Residue replacements in a nanobody directed at a RING-type E3 ubiquitin transferase

The target is a RING-type E3 ubiquitin transferase from Syncephalis pseudoplumigaleata.

Target sequence, possibly a single domain: MTSSAGAADAHNQADSHKRRGNELYTAQRYEDAIREYSTAIIQNPRVIAYYTNRALCYQKLEAYAAMEQDCRRAIEIDQHSGK

Starting nanobody, numbered sequentially along the chain: QVQLVESGGGLVQAGGSLRLSCAASGRTSSIFAMGWFRQAQGKEREFVATILWSGGSTYYTNSVKGRFTISRDDATNTVYLQMNSLKPEDTAIYYCAANDGFGVTSFRNPDQYNYWGQGTQVTVSS

This is the structural model for those sequences.
Amino acid sequence: MTSSAGAADAHNQADSHKRRGNELYTAQRYEDAIREYSTAIIQNPRVIAYYTNRALCYQKLEAYAAMEQDCRRAIEIDQHSGK
Amino acid sequence: QVQLVESGGGLVQAGGSLRLSCAASGRTSSIFAMGWFRQAQGKEREFVATILWSGGSTYYTNSVKGRFTISRDDATNTVYLQMNSLKPEDTAIYYCAANDGFGVTSFRNPDQYNYWGQGTQVTVSS
């Protein structure tokens, strides 16, 4: 059973990693950005933006198979976020 | 900048088919996803379908699954919406939309799309 306080802390940490990933992406440090987005995903695995941002990094590195996998995951999450 | 131009709308009888096209031009290398939204008279714009540019993953609203197919042509940066078994409730202005993927939180939300066409009318008579 996960406490709501523990989940909120993990979500805050995940958002912090996404923001650092965004800075690295803007600096064109795509492999470093991937590490940050991947850490965000471990901490909060149902946030679409972590996967789409990581997919864009993979696109820049021409890692198209990894990009496609992240795109599929983002779509699966989006499909389940209906009501 | 990306420019989107739709075509293929028109008047069709229920049960009929139409194929919409959306040609993208400009900085098309920045496109991550392209899709279709529609707006019926008196209603808000609603998601119809999207296709992710890499790998061709597709996503449809439930009411069109099995009837509509979204596809793309990489050589011409064009997305198609094949609409079969059309119903009067499909009547709407259909808009093509595209985004660059960064920070997207839902492909179903029109606020997540950066570029829009001007729309094409589809009218399905009973």

All structures and outcomes here are computed rather than measured, with effects on binding inferred from models of the complex.

1. The first round makes the replacement F102P in CDR3, where the binder's Phe102 lies against target Asn22, Tyr25, Asn53 and Leu56. Predicted affinity falls, and the starting sequence remains the working design. The variant cannot be placed reliably on the target, probably because proline both removes a broad aromatic surface and restricts the loop backbone.

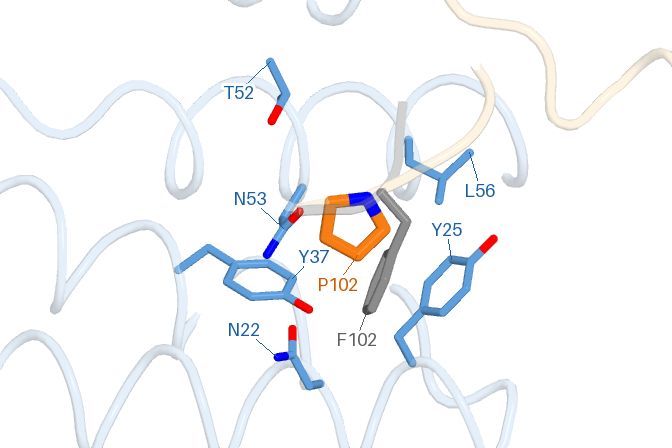
F102P beside target Asn22, Tyr25, Asn53 and Leu56, with the old side chain gray, the new one orange and target residues blue. Each close-up shows one of several predicted models, with close polar atoms joined by dashes; the description keeps to bonds found in a majority of the models.

2. D100Q and F102Y alter a CDR3 aspartate that grazes target Leu56 and the same phenylalanine. The ranking is essentially unchanged, and neither is kept. Gln100 makes no lasting contact, while Tyr102 retains the partners of phenylalanine, suggesting room for a hydroxyl on the ring. Nearby, the backbone of binder Val104 bonds to target Thr52 instead of Ala49, and binder Gly101 releases Thr52.

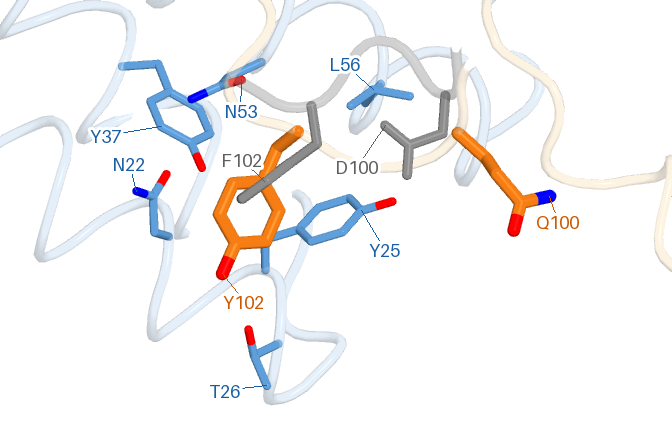
F102Y and D100Q, with target Asn22, Tyr25, Asn53 and Leu56.

3. G103L and R108H both lie in CDR3. The backbone of Gly103 hydrogen-bonds to target Asn53, while Arg108 forms a salt bridge with target Asp78 and hydrogen bonds to its backbone and to Ser81. The variant is predicted to bind worse and is dropped. No dependable binding geometry emerges. Leucine may suit its polar surroundings poorly, or the shorter, mostly uncharged histidine may fail to hold Asp78.

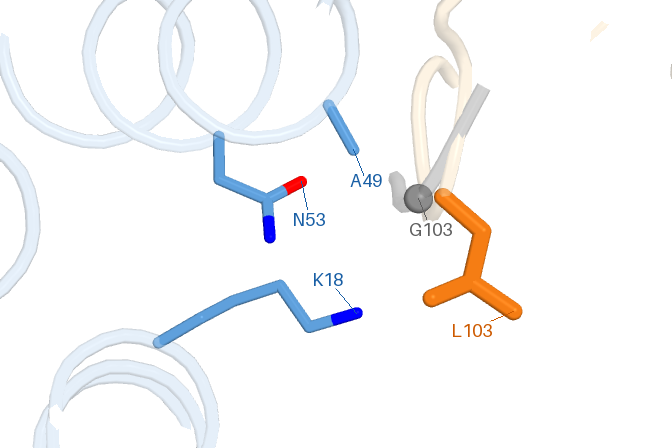
G103L laid onto the earlier design's pose, near target Lys18, Ala49 and Asn53.

4. This round combines F32Y in CDR1 with S54G and G55F in CDR2. Phe32 packs against target Thr52, Ala55, Leu56, Met67 and Cys71, Ser54 rests on Met67, and Gly55 brushes Glu68. The modelled interface deteriorates, so the working design stands. The variant's placement is uncertain. A hydroxyl in the largely nonpolar patch around binder position 32 could be costly, but so could moving the glycine within CDR2 and adding a bulky ring.

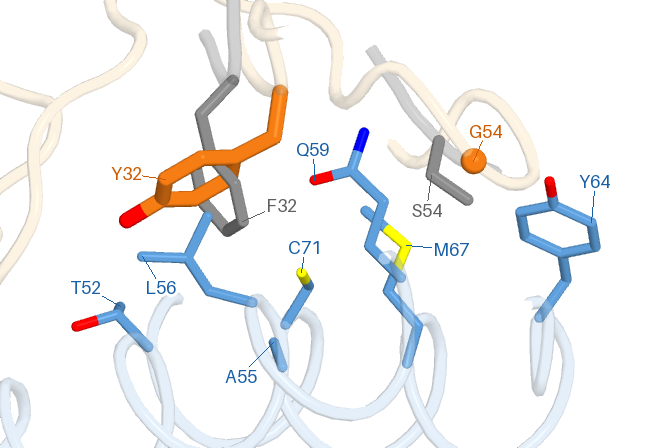
F32Y and S54G, with target Thr52, Ala55, Leu56, Met67 and Cys71.

5. L52M replaces a CDR2 leucine that sits on target Cys71 and Ile75. Predicted affinity rises sharply, and the variant becomes the working design. Methionine touches the same residues, and binder Tyr59 gains a hydrogen bond to the backbone of target Gln79. The flexible, unbranched side chain may let CDR2 settle differently, though the contacts hardly explain so large a gain.

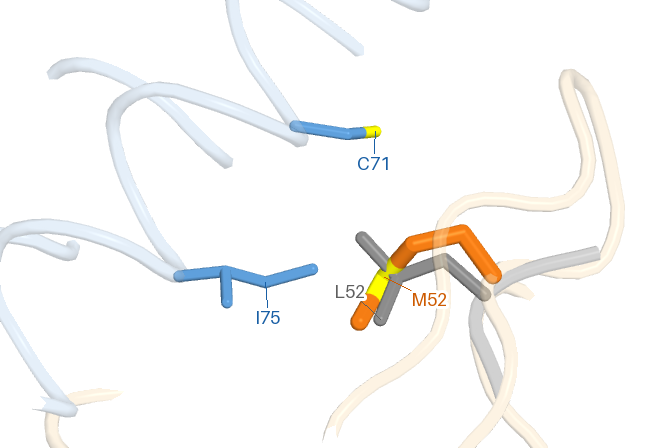
L52M against target Cys71 and Ile75.

6. Y59R in CDR2 is paired with F102Y. Tyr59 packs on target Ile75, Asp78 and Gln79 and bonds to the backbone of the latter two, while Phe102 occupies its site by target Tyr25. Predicted affinity holds steady, and the pair is not adopted. Tyr102 again preserves the ring's contacts. Arg59 forms a salt bridge with Asp78, but binder Ser106 loses its hydrogen bond to that residue and binder Arg108 its bond to the Asp78 backbone, so gains and losses may cancel.

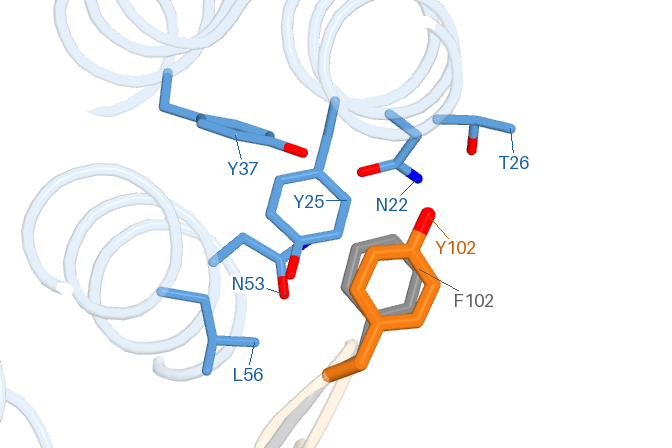
F102Y among target Asn22, Tyr25, Asn53 and Leu56.

7. T58I changes a CDR2 threonine that only skims target Ile75. The variant ranks level with the working design, which is retained. Isoleucine is just as peripheral, so its added hydrophobic surface presumably finds little to cover.

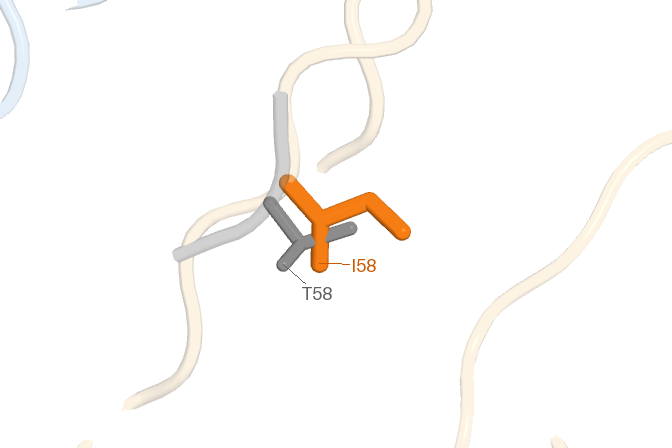
T58I, with no target residue near enough to be drawn.

8. S106Q lengthens a CDR3 residue whose hydroxyl hydrogen-bonds to target Asp78. The design ranks far lower and is discarded. It has no trustworthy modelled pose. Glutamine can also donate hydrogen bonds, so the likely difficulty is its length in a space that fits serine.

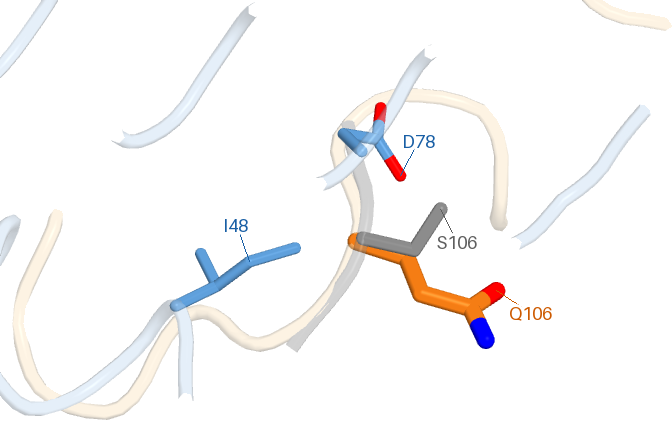
S106Q near target Ile48 and Asp78.

9. F107Y adds a hydroxyl to a CDR3 phenylalanine that packs on target Thr52 and bonds through its backbone to Asp78. The modelled interface deteriorates markedly, and phenylalanine stays. Tyr107 keeps these contacts and also touches target Ile75, but binder Gly101 loses its backbone bond to Thr52. The hydroxyl may be poorly accommodated between the target's helices, disturbing the rest of the loop.

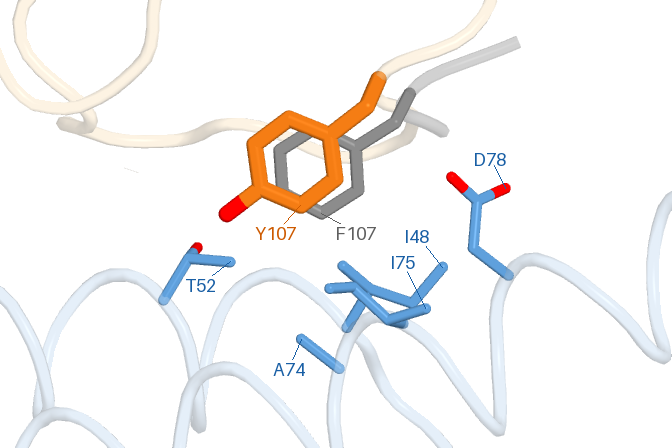
F107Y with target Ile48, Thr52, Ala74, Ile75 and Asp78.

10. S54A and G103N change the CDR2 serine on target Met67 and the CDR3 glycine whose backbone bonds to target Asn53. The pair is predicted to bind much better and joins Met52 in the working design. Ala54 still rests on Met67, a plausible partner for a methyl group. Asn103 keeps the backbone bond and adds side-chain hydrogen bonds to target Asn22 and Asn53, although binder Tyr59 loses its bond to target Gln79. The new polar contacts are an attractive explanation, but this round cannot separate the two replacements.

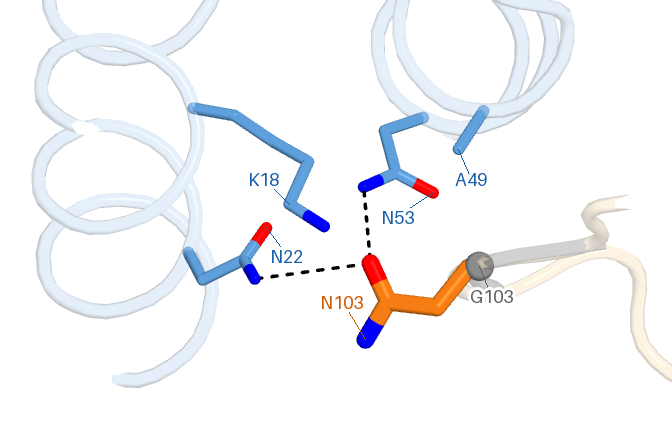
G103N near target Lys18, Asn22, Ala49 and Asn53.

11. F102L and R108I replace the CDR3 ring beside target Tyr25 and Leu56 and the arginine that engages target Asp78 and Ser81. Predicted affinity falls steeply, and both are rejected. Leu102 reaches the same partners as the ring, with less surface to offer. Ile108 packs on target Asp78 and Lys83 and bonds to Asp78 through its backbone, but cannot form the salt bridge. Binder Tyr59 also leaves Asp78, and binder Met52 leaves target Ile75. Either replacement could be responsible.

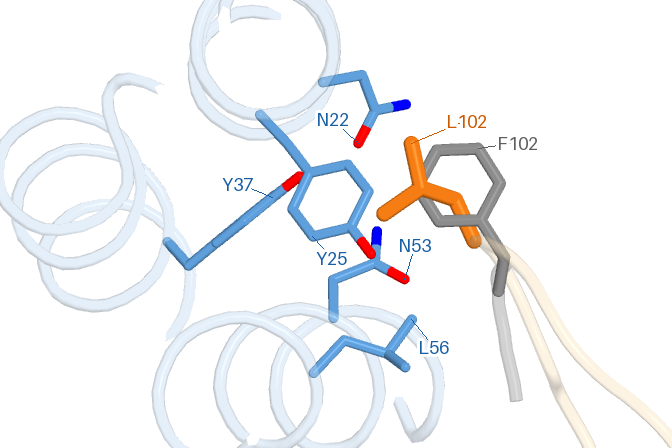
F102L with target Asn22, Tyr25, Asn53 and Leu56.

12. M52L, F102P and N103A together alter the CDR2 contact with target Cys71 and Ile75, the CDR3 ring by Tyr25, and the hydrogen bonds to Asn22 and Asn53. The variant ranks far lower, leaving the working design as it is. Its position on the target is unresolved. Proline had this effect alone in round 1 and is a likely contributor, though the other replacements may add to it.

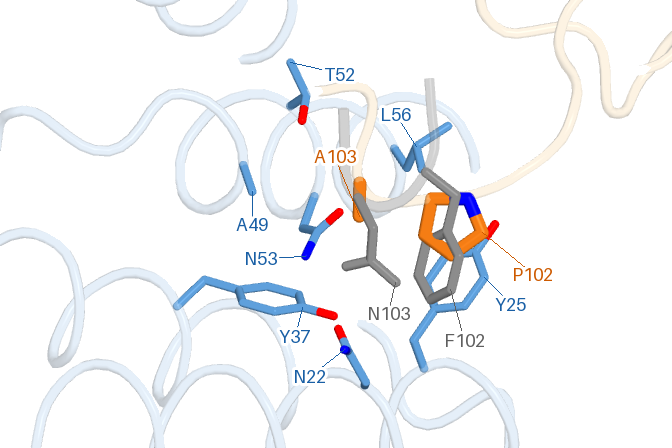
F102P and N103A, with target Asn22, Tyr25, Asn53 and Leu56.

13. N103E puts a carboxylate in place of the CDR3 amide that bonds to target Asn22 and Asn53. Predicted affinity barely moves, and asparagine is retained. Glu103 preserves those hydrogen bonds and adds packing and a salt bridge with target Lys18. The cost of stripping water from the charges may offset their attraction.

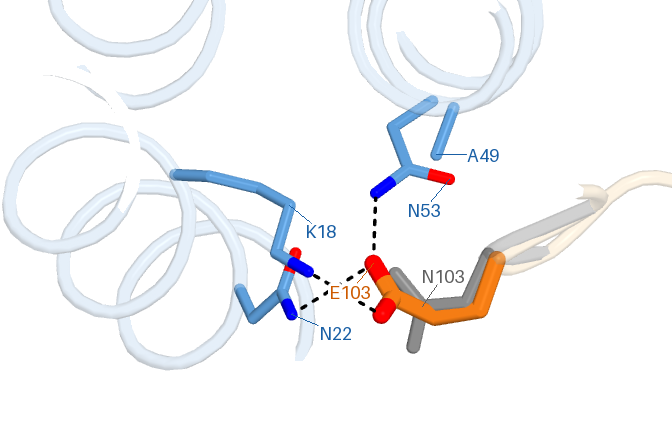
N103E beside target Lys18, Asn22 and Asn53.

14. G101A adds a methyl group to the CDR3 glycine whose backbone hydrogen-bonds to target Thr52. The design is predicted to bind much worse, so glycine stays. Ala101 loses that bond and only grazes target Leu56, while binder Tyr59 loses its bond to the backbone of target Asp78. The loop probably needs a close approach or backbone angles that glycine allows most easily.

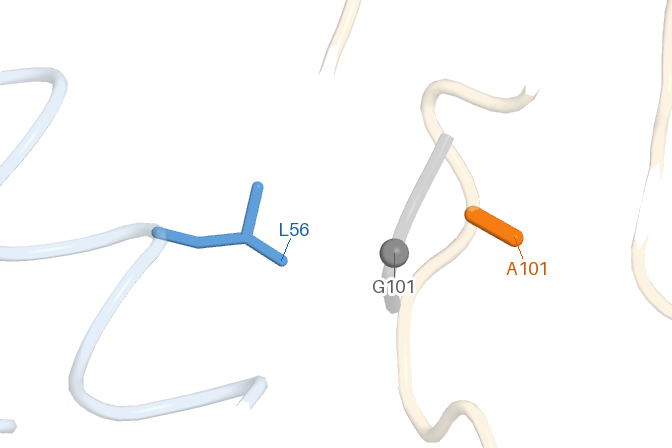
G101A next to target Leu56.

15. N103A, now on its own, removes the CDR3 amide bonded to target Asn22 and Asn53. Predicted affinity drops substantially, and the replacement is set aside. Ala103 keeps only the backbone bond to Asn53, and binder Gly101 lets go of target Thr52. Since glutamate serves as well as asparagine, the side-chain hydrogen bonds they share are probably what matters.

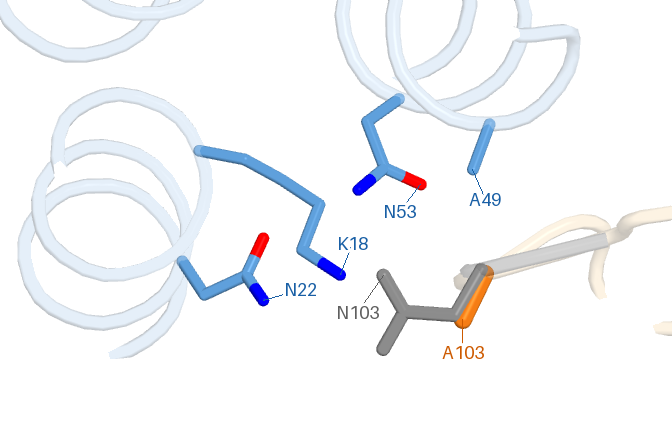
N103A near target Lys18, Asn22 and Asn53.

16. R108K exchanges one basic CDR3 residue for another, where arginine makes a salt bridge with target Asp78 and a hydrogen bond to Ser81. The modelled interface is about as good as before, and arginine is kept. Lys108 packs on Asp78 and bonds to its backbone and to Ser81, without the salt bridge. A long, positively charged hydrogen-bond donor therefore seems sufficient.

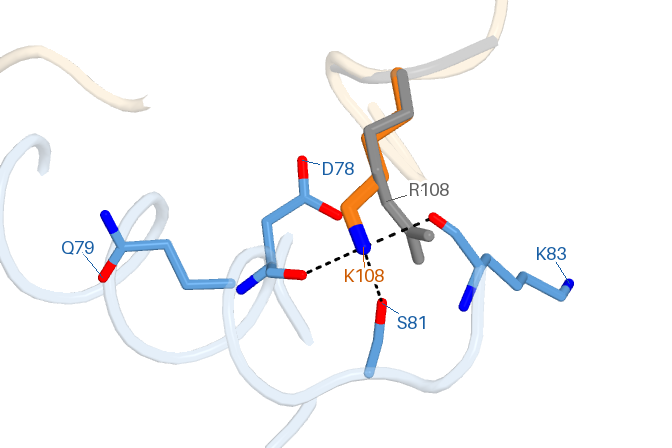
R108K with target Asp78, Gln79, Ser81 and Lys83.

17. This round combines M52L and Y59L in CDR2 with Q112D in CDR3. Met52 lies on target Cys71 and Ile75, Tyr59 packs on Ile75, Asp78 and Gln79 and bonds to the Asp78 backbone, and Gln112 has no stable target contact. The variant ranks higher and becomes the working design. Leu52 keeps the partners of methionine, Leu59 packs on Asp78 and Gln79 without the hydrogen bond, and binder Ser57 comes to rest on Ile75. Asp112 makes no steady contact either. CDR2 may sit better with a smaller residue at 59, but no single replacement can be credited, and the advantage of Met52 in round 5 may depend on its neighbours.

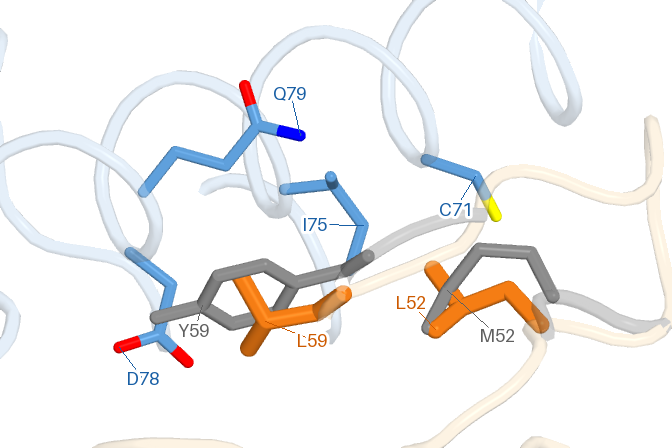
Y59L and M52L along target Cys71, Ile75, Asp78 and Gln79.

18. L52W enlarges the CDR2 residue on target Cys71 and Ile75, while F107V shrinks the CDR3 residue on target Thr52 and Ile75. The modelled interface deteriorates severely, and neither is carried forward. Trp52 spreads onto target Thr52 and Ala74, whereas Val107 keeps only its backbone bond to Asp78. Binder Phe32 loses target Met67, and binder Thr58 loses its backbone bond to target Gln79. Tryptophan may displace its neighbours, or valine may leave a gap that it cannot fill.

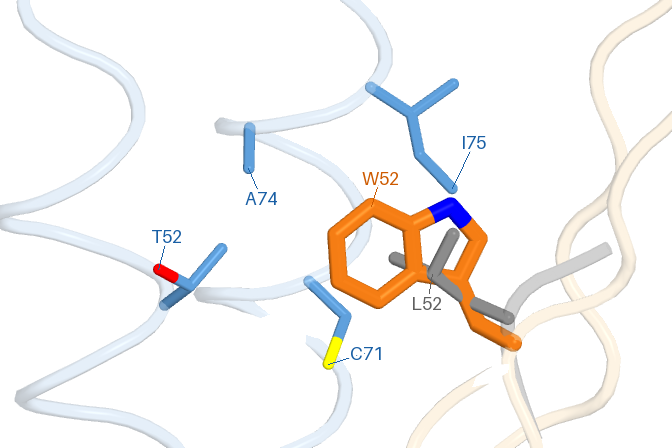
L52W with target Thr52, Cys71, Ala74 and Ile75.

The best design overall is that of round 17, which has a confidently predicted interface and ranks far above the start. It carries S54A, Y59L, G103N and Q112D, with position 52 back at leucine.

Final sequence: QVQLVESGGGLVQAGGSLRLSCAASGRTSSIFAMGWFRQAQGKEREFVATILWAGGSTLYTNSVKGRFTISRDDATNTVYLQMNSLKPEDTAIYYCAANDGFNVTSFRNPDDYNYWGQGTQVTVSS

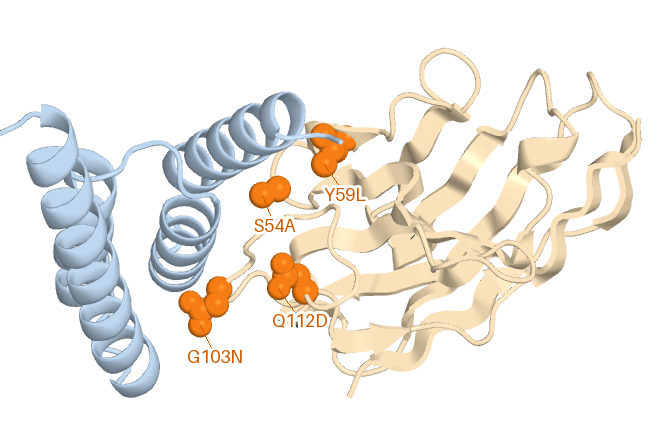
The whole final complex, with the target pale blue, the binder pale orange and side chains that differ from the start as orange spheres.

The predictions favor a binder that covers the nonpolar centre of this helical surface and hydrogen-bonds to its edges. Binder Phe32, Phe107 and a leucine or methionine at 52 cover the centre, around target Thr52, Met67, Cys71 and Ile75. Small Ala54 and aliphatic Leu59 flank them in the best design, although neither is tested alone. At one edge, binder position 102 suits phenylalanine or tyrosine against target Tyr25 and Leu56, and position 103 suits asparagine or glutamate reaching target Asn22 and Asn53. At the other, target Asp78 is best met by a short serine at binder position 106 and arginine or lysine at 108.

The predictions disfavor even a methyl group on binder Gly101, as well as proline at 102, alanine at 103, glutamine at 106 and tyrosine at 107. Tyrosine at 32, phenylalanine at 55, tryptophan at 52, leucine at 102 or 103, valine at 107 and histidine or isoleucine at 108 are suspect, but appear only in combinations. New salt bridges to target Lys18 or Asp78 bring no net predicted gain here.